# Mutating an antibody Fv against a Mailhella SCP2 domain-containing protein

The target was an SCP2 domain-containing protein from Mailhella.

Target sequence: MMGFFDNLLKSPGKALARAFLNSEKAMTLANARLSDFLHINSIVCREDLSLMVNFSIHGMQQDITINISDYSIAEDGSWICIGKACCSVAGIDNALAAFVQGKRLPIPEKHASTLVKVKKFLL

Starting Fv: VH: EVQLVQSGAEVKKPGASVKVSCKASGYTFTKDFMHWVRQAPGQGLEWIGGIDPEDGKTYYRRKFQGRVTMTADTSTSTVYMELSSLRSEDTAVYYCARMLLPSPYTLPKFDYWGQGTLVTVSS VL: DVQVTQSPSSLSASVGDRVTITCRSSQSLEIPFGFNLLSWYLHKPGKAPQLLIYDASTRASGVPDRFSGSGSGTDFTLTISSLQPEDFATYYCLQLFSDPLTFGQGTKVEIK

Structure prediction before any mutation:
């Protein structure tokens, strides 16, 4: 087996799905959904599969970072559900708990197959 | 800052060997692959091979198999390429280039290159 | 082995011109999630090659916006939207899909 492509490119799986989530491809998908209110500046999928998301809210100076530690994706990719999310800013942390956690966010059909792959390789 | 500094120009006779060094700094030497690429006068870029400095495993283009040897010295952060049985068509500028190791954060690419080493093979 | 072929082999252009270079692979360079293992490099005589584009369309850090890459699978394009004096060089595509790594034959962009 060819060594310099061993873990990522020749044996697709968790590492390749994490590479997608860490890429501009994932940010473009996320920003297409959310651009009216906020802009995603970065997504980092950590080894424990948690997501660290940095974003800017229109009209606010300071960037905000949230940590998503539990999430699920529909079998057909039609929705994503955030089970746990937190932020160091207490007001935002409370809003995540009240309005985001446990809610199914619908995903446009054109993106569903990408999320099925994320589910298959990560979850 | 990542730097790759190569040894100086060499003049060799046909049938001899040449050993070119590439000293790396500014990153963890064993984390990324080191490759060698050459350009003969009036020709394009040609990949020669590469080495994983962590375990010393090498990957050579078939036309160089049996004439090229690449080694890594982790104590000096230096990669060597030795080319034997030199011919006039081996006259070229030889470059080392870091290939960023595929990971969940990046795809493979040659992001940093050495300054090049001219090897002239003439009788 | 995977072969990549560039077109044209050379071209003459003026500062401000739009330049388009194509790279065609003998087999698909696509892997899951729409990644394409194709990169573009700029090379001037006496200097080291410089990375411009990786993953077919992603600009490397510090590369000006006038450079863009597009394409997927077997057909790829490098575009320079408004050629600058420092852009006269030879351009190479590289496939990183399989061993051996193979460069295109190069496209020389010369001053008209």
């Amino acid at each position: 087996m060819m060594g310099f492509f061993d873990n990522l490119l020749k044996s697709p799986g968790k590492a390749l799905a994490r590479a997608f989530l860490n890429s501009e491809k994932a940010m473009t998908l996320a920003n297409a959904r959310l651009s009216d209110f906020l802009h995603i500046n970065s997504i980092v999928c950590r080894e424990d599969l948690s997501l660290m998301v940095n974003f800017s809210i229109h009209g606010m100076q300071q960037d905000i970072t949230i940590n998503i530690s539990d999430y699920s994706i529909a079998e057909d990719g039609s929705w994503i559900c955030i089970g746990k999310a937190c932020c160091s800013v207490a007001g935002i942390d409370n809003a995540l708990a009240a309005f985001v956690q446990g809610k199914r966010l619908p995903i446009p059909e054109k993106h569903a197959s990408t999320l099925v792959k994320v589910k298959k390789f990560l979850l | 800052e990542v730097q790759l500094v190569q040894s100086g120009a060499e003049v060799k006779k046909p049938g001899a060997s040449v050993k070119v060094s590439c000293k790396a700094s500014g990153y963890t030497f064993t984390k990324d692959f080191m490759h060698w690429v050459r350009q003969a006068p009036g020709q394009g870029l040609e990949w020669i091979g590469g080495i994983d400095p962590e375990d010393g495993k090498t990957y050579y283009r078939r036309k160089f198999q049996g004439r090229v040897t690449m080694t890594a010295d982790t104590s000096t952060s230096t990669v060597y390429m030795e080319l034997s049985s030199l011919r006039s068509e081996d006259t070229a500028v030889y470059y080392c280039a870091r290939m960023l190791l595929p990971s969940p954060y990046t795809l493979p690419k040659f992001d940093y290159w050495g300054q090049g080493t001219l090897v002239t093979v003439s009788s | 082995d995977v072969q990549v072929t560039q077109s044209p082999s050379s071209l003459s252009a003026s500062v401000g011109d739009r330049v388009t270079i194509t790279c065609r692979s003998s087999q698909s360079l696509e892997i899951p999630f729409g990644f394409n293992l194709l990169s573009w490099y700029l090379h001037k005589p006496g200097k080291a090659p410089q990375l411009l584009i990786y993953d077919a369309s992603t600009r490397a850090s510090g590369v000006p916006d006038r450079f863009s890459g597009s394409g997927s699978g077997t057909d790829f394009t490098l575009t320079i939207s408004s050629l600058q004096p420092e852009d006269f060089a030879t351009y190479y595509c590289l496939q990183l899909f399989s061993d051996p790594l193979t460069f295109g034959q190069g496209t020389k962009v010369e001053i008209k």

Every structure and effect on binding described here was computed, not measured.

## The light-chain CDR1 and heavy-chain CDR3 loops

The first candidate was L:Phe35→Tyr (H: and L: mark the binder's heavy and light chains, target residues have no prefix, and each chain is numbered sequentially). The phenylalanine lay against target Leu16, Ala19, Phe20, Ser23 and Lys25. Computed binding went down sharply, and the starting design remained the incumbent. The variant could not be placed reliably, perhaps because this largely nonpolar site had neither room nor a partner for a hydroxyl.

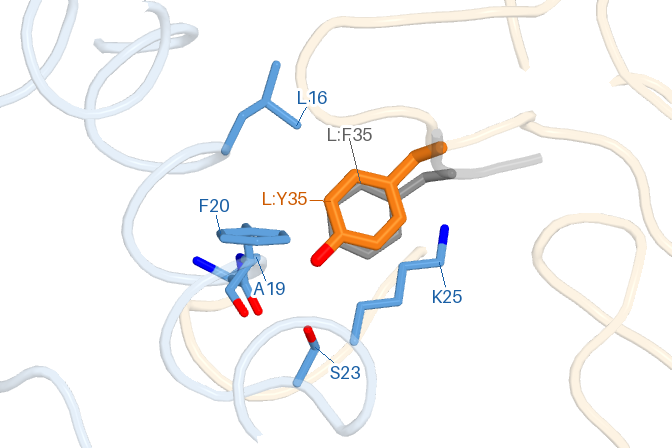
L:Phe35→Tyr, with the old side chain in gray, the new one in orange, and target Leu16, Ala19, Phe20, Ser23 and Lys25 in blue. These views use one predicted model apiece and draw its polar contacts as dashes; some don't hold up in repeat predictions, and the text doesn't count them.

H:Tyr105→Thr replaced a CDR-H3 residue that hydrogen-bonded to target Arg18 and rested on Asn22. It ranked worse. Threonine only grazed Asn22 and lost the Arg18 bond, probably for lack of reach, and new contacts elsewhere did not compensate.

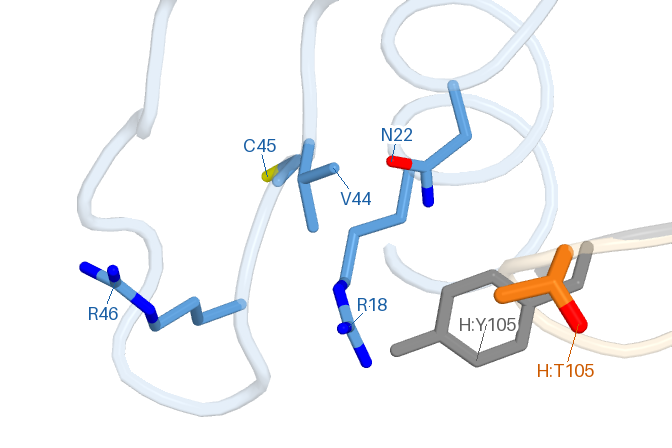
H:Tyr105→Thr with target Arg18, Asn22, Val44, Cys45 and Arg46.

L:Gly34→Asn added a side chain where CDR-L1 brushed target Lys25. The result was a predicted gain, and this candidate became the incumbent. Asparagine touched Lys25 just as lightly, while H:His35 picked up target Phe4. The local contacts did not explain the gain.

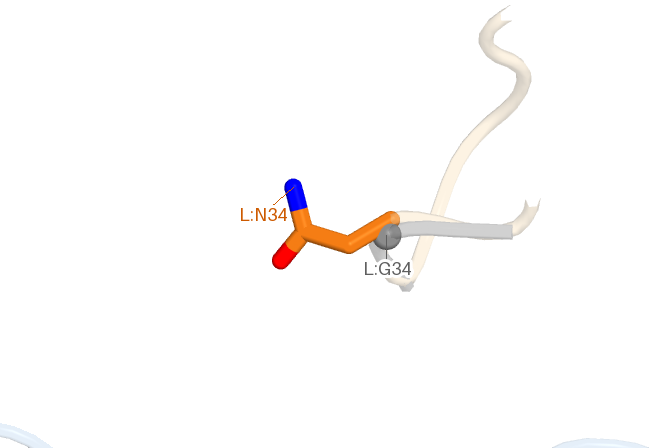
L:Gly34→Asn, with no target residue near enough to draw.

H:Ser103→Thr altered a CDR-H3 residue in faint contact with target Ala19. Computed binding went down. Threonine skimmed Ala15 and Ala19, but H:Tyr105 lost its bond to Arg18 and L:Phe35 left Ser23. The branched side chain may have nudged the loop out of position.

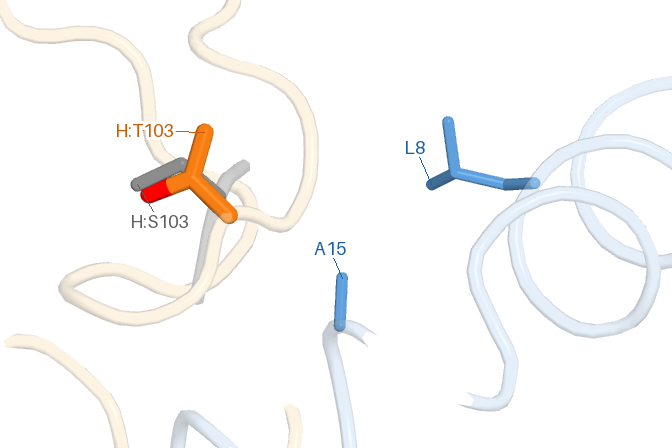
H:Ser103→Thr with target Leu8 and Ala15.

L:Phe33→Met changed a CDR-L1 ring nestled among target Leu16, Ala17, Phe20, Lys117, Val118 and Phe121. The predicted loss was large, and no trustworthy pose emerged. A flexible, unbranched side chain probably fitted this hydrophobic patch between helices poorly.

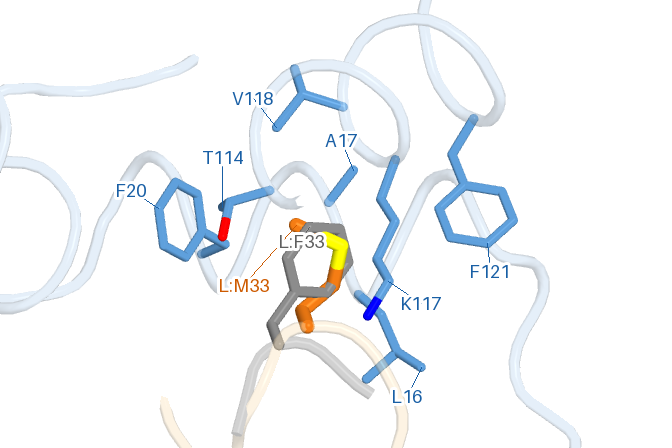
L:Phe33→Met among target residues including Leu16, Phe20, Val118 and Phe121.

## The periphery and the charged contacts

L:Phe97→Tyr added a hydroxyl to a CDR-L3 ring that only just reached target Phe5 and Asp6. It ranked about the same and was not kept. Tyrosine lightly touched Met1, Phe5 and Leu9, and L:Leu96 gained contact with Phe5. Such a loosely engaged position presumably had room to spare.

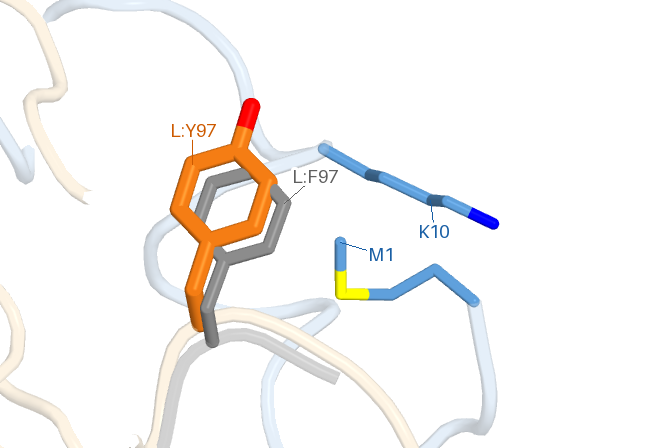
L:Phe97→Tyr with target Met1 and Lys10.

H:Phe110→Arg put a charge at a CDR-H3 position with no stable target contact. Computed binding went up, and the mutation joined L:Asn34 in the incumbent. Arginine made no lasting contact either, but the pose shifted. Salt bridges formed from H:Glu54 to target Lys10 and from H:Lys109 to Glu24, and the H:Pro104 backbone hydrogen-bonded to Arg18. Meanwhile, H:His35 and H:Met99 left Phe4, and H:Pro102 left Leu8. The benefit was probably indirect, with the new pose trading some packing for polar pairings.

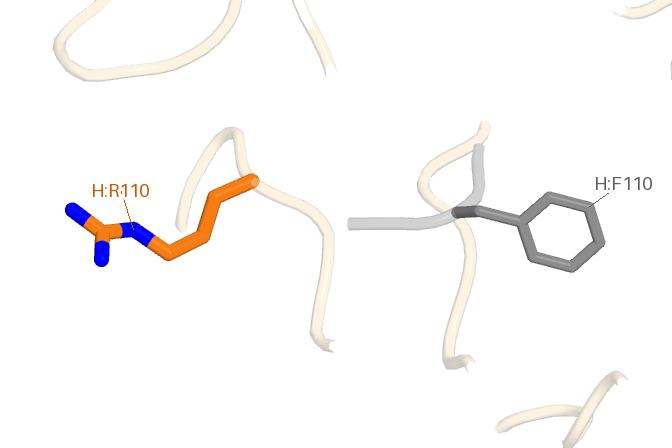
H:Phe110→Arg, with the old binder overlaid on the new pose and no target residue near enough to draw.

H:Lys57→Asp reversed a CDR-H2 charge that had no steady partner on the target. By the model, this candidate was less likely to bind. Aspartate also found no partner, and L:Leu101 lost target Phe4. Repulsion from target Asp6 was possible, but the contacts gave no clear explanation.

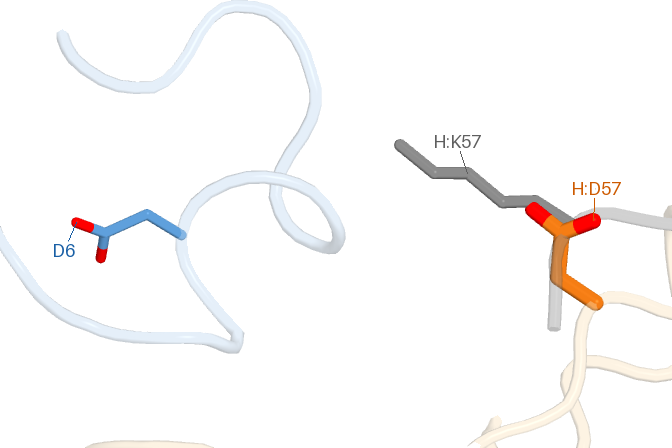
H:Lys57→Asp with target Asp6.

L:Phe97→Pro removed a ring that by then rested on target Met1. Computed binding was essentially unchanged, so the incumbent stayed. Proline grazed Phe5 and H:Leu101 gained Leu9, while the H:Pro104 bond to Arg18 and the H:Lys109 bridge to Glu24 disappeared. The ring at L:97 appeared dispensable.

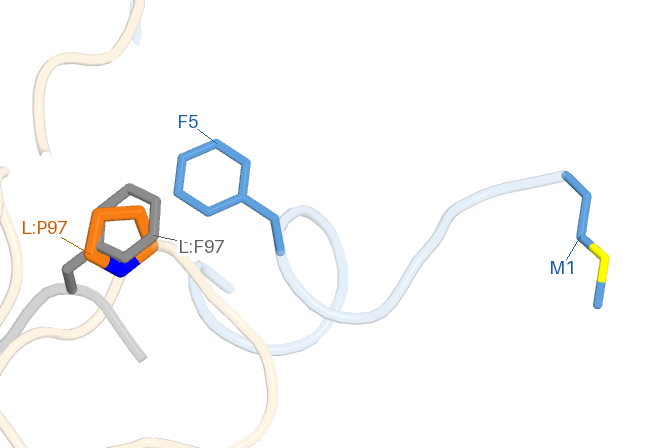
L:Phe97→Pro with target Met1 and Phe5.

L:Asp55→Lys reversed the CDR-L2 charge that formed a salt bridge with target Lys25. It ranked far worse, and the model found no dependable arrangement for the complex. The likely cause was that an attractive pair had become two facing positive charges.

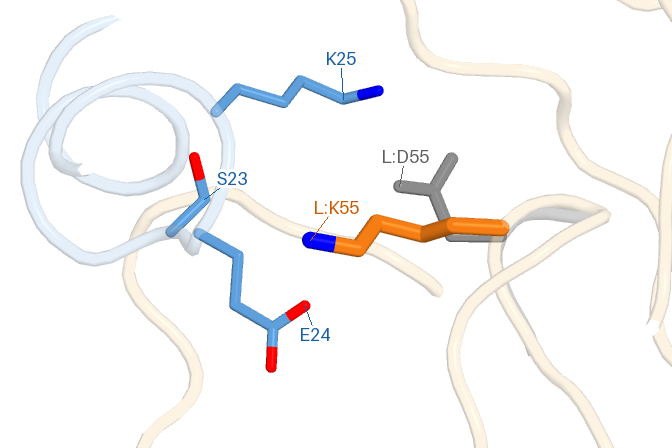
L:Asp55→Lys overlaid on the earlier design's pose, with target Ser23, Glu24 and Lys25.

## CDR-L1 along the target's N-terminal segment and helices

L:Leu37→Tyr lengthened a CDR-L1 side chain that had no consistent contact with the target. It ranked better and was carried forward in the incumbent. Tyrosine lay against target Asn7 and hydrogen-bonded to the Leu8 backbone. The pose shifted too: H:His35 regained Phe4, and H:Trp47 and H:Tyr59 met Phe5, while H:Tyr59 and L:Asp99 left Phe4 and the H:Glu54 bridge to Lys10 broke. Tyrosine's reach and hydroxyl probably supplied an anchor that leucine could not.

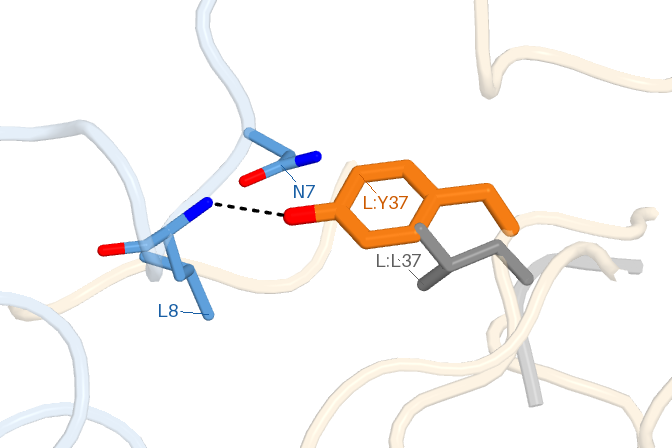
L:Leu37→Tyr with target Asn7 and Leu8.

L:Phe33→Met was tried again on this incumbent, where the ring contacted target Leu16, Phe20, Thr114, Lys117, Val118 and Phe121. Computed binding fell steeply. Methionine kept Leu16, Phe20, Lys117 and Phe121 but lost Thr114 and Val118, suggesting that hydrophobicity without a matching shape was not enough.

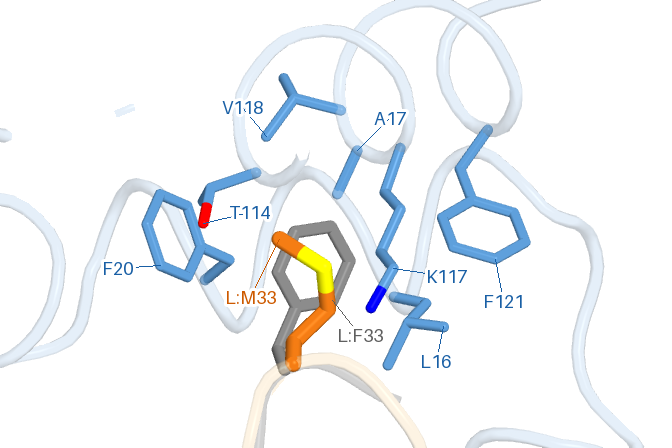
L:Phe33→Met with target residues including Leu16, Phe20, Thr114 and Val118.

L:Phe33→Leu put a branched aliphatic side chain in place of the same ring, in the same patch. It ranked about level with the incumbent and was not adopted. Leucine held Leu16, Phe20, Lys117 and Val118, while H:Thr106 exchanged its packing against Asn22 and Val44 for a hydrogen bond to Asn22. Aromaticity therefore seemed optional. Leucine may have outdone methionine because it is less flexible and still reached Val118.

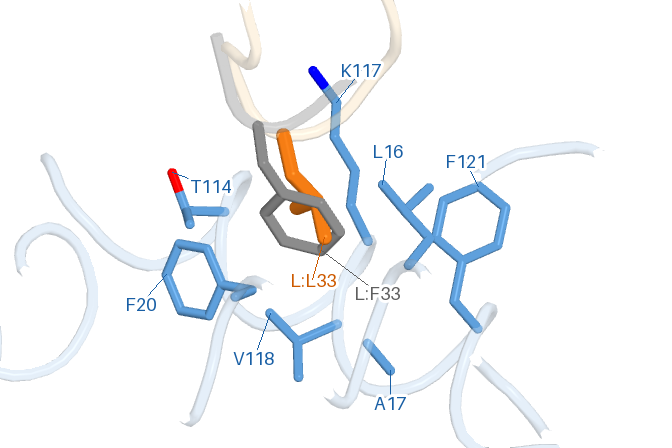
L:Phe33→Leu with target residues including Leu16, Phe20, Lys117 and Val118.

## CDR-H3 against the target's helices

H:Ser103→Thr also returned, with the serine now lightly touching target Leu8 and Ala19. A large predicted loss followed. Threonine sat more snugly against both, but neighboring H:Pro104 moved onto Ala19, giving up its packing with Ala15 and Arg18 and its backbone bond to Asn22. In both settings, the extra methyl seemed to disturb the contacts of nearby loop residues.

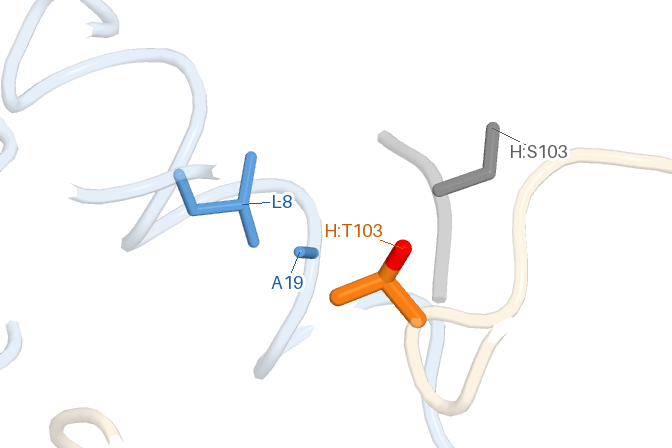
H:Ser103→Thr with target Leu8 and Ala19.

H:Lys109→Tyr replaced the lysine that lay against target Glu24 and formed a salt bridge with it. The model rated this candidate far less likely to bind and could not settle on a pose. Losing the charge may have mattered, but the bridge had vanished without cost in L:Phe97→Pro, so tyrosine's bulk may also have contributed.

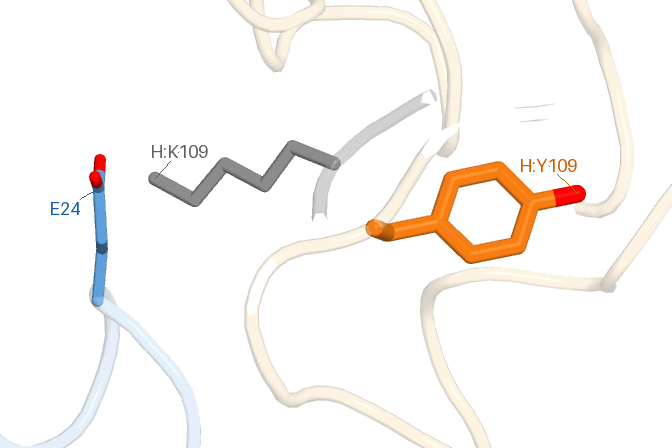
H:Lys109→Tyr overlaid on the earlier design's pose, with target Glu24.

## Around the target's N-terminal loop

L:Tyr37→Gly removed the side chain that contacted target Asn7 and bonded to the Leu8 backbone. It ranked far worse. Glycine made no stable contact, H:Thr106 lost Asn22 and Val44, and L:Pro32 lost Phe121. This supported an anchoring role for tyrosine, although glycine may also have loosened the loop.

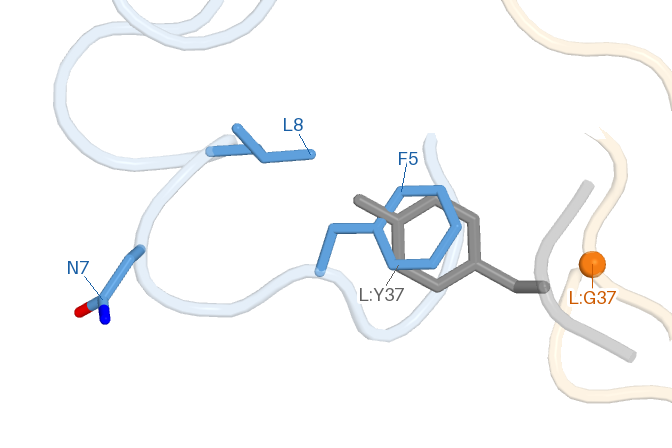
L:Tyr37→Gly with target Phe5, Asn7 and Leu8.

H:Phe33→Leu changed the CDR-H1 ring that lay against target Phe4 and Phe5. Computed binding went down. Leucine kept only Phe4, and framework residue H:Trp47 also lost Phe5. A broad aromatic face probably spanned the two target rings better.

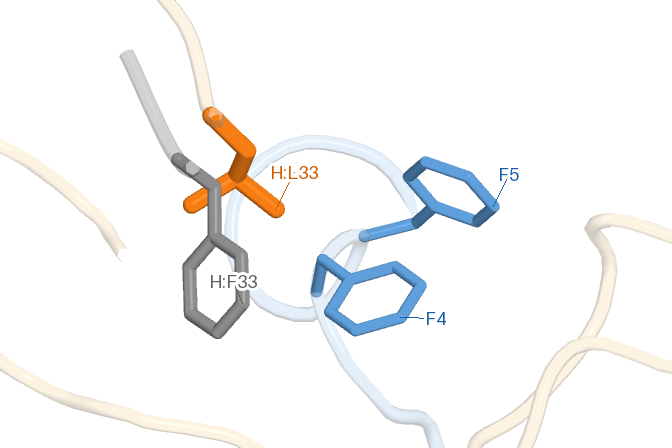
H:Phe33→Leu with target Phe4 and Phe5.

## The whole interface

The best design carried L:Gly34→Asn/H:Phe110→Arg/L:Leu37→Tyr. It ranked far better than the start, and its interface was predicted with moderate confidence.

Final Fv: VH: EVQLVQSGAEVKKPGASVKVSCKASGYTFTKDFMHWVRQAPGQGLEWIGGIDPEDGKTYYRRKFQGRVTMTADTSTSTVYMELSSLRSEDTAVYYCARMLLPSPYTLPKRDYWGQGTLVTVSS VL: DVQVTQSPSSLSASVGDRVTITCRSSQSLEIPFNFNYLSWYLHKPGKAPQLLIYDASTRASGVPDRFSGSGSGTDFTLTISSLQPEDFATYYCLQLFSDPLTFGQGTKVEIK

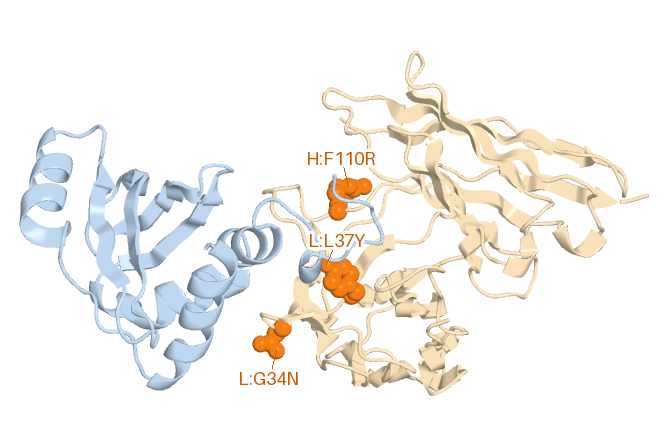
The final complex, with the target in pale blue, the binder in pale orange and the side chains that differ from the start as orange spheres.

The predictions favored a binder that covered two hydrophobic areas of the target. The helical patch around Leu16, Phe20 and Val118 suited phenylalanine or leucine at L:33 and phenylalanine at L:35. The N-terminal Phe4 and Phe5 suited an aromatic ring at H:33, with tyrosine at L:37 reaching the nearby Leu8 backbone.

Around those areas, the model preferred complementary charges: aspartate at L:55 for target Lys25 and lysine at H:109 for Glu24. It also favored a small serine at H:103 and, in the starting pose, tyrosine at H:105. Asparagine at L:34 and arginine at H:110 appeared to help indirectly, while L:97 tolerated both tyrosine and proline.

The changes to avoid, by these predictions, were methionine at L:33, a hydroxyl on the L:35 ring, glycine at L:37, leucine at H:33, threonine at H:103 or H:105, tyrosine at H:109, and charge reversal at L:55 or H:57.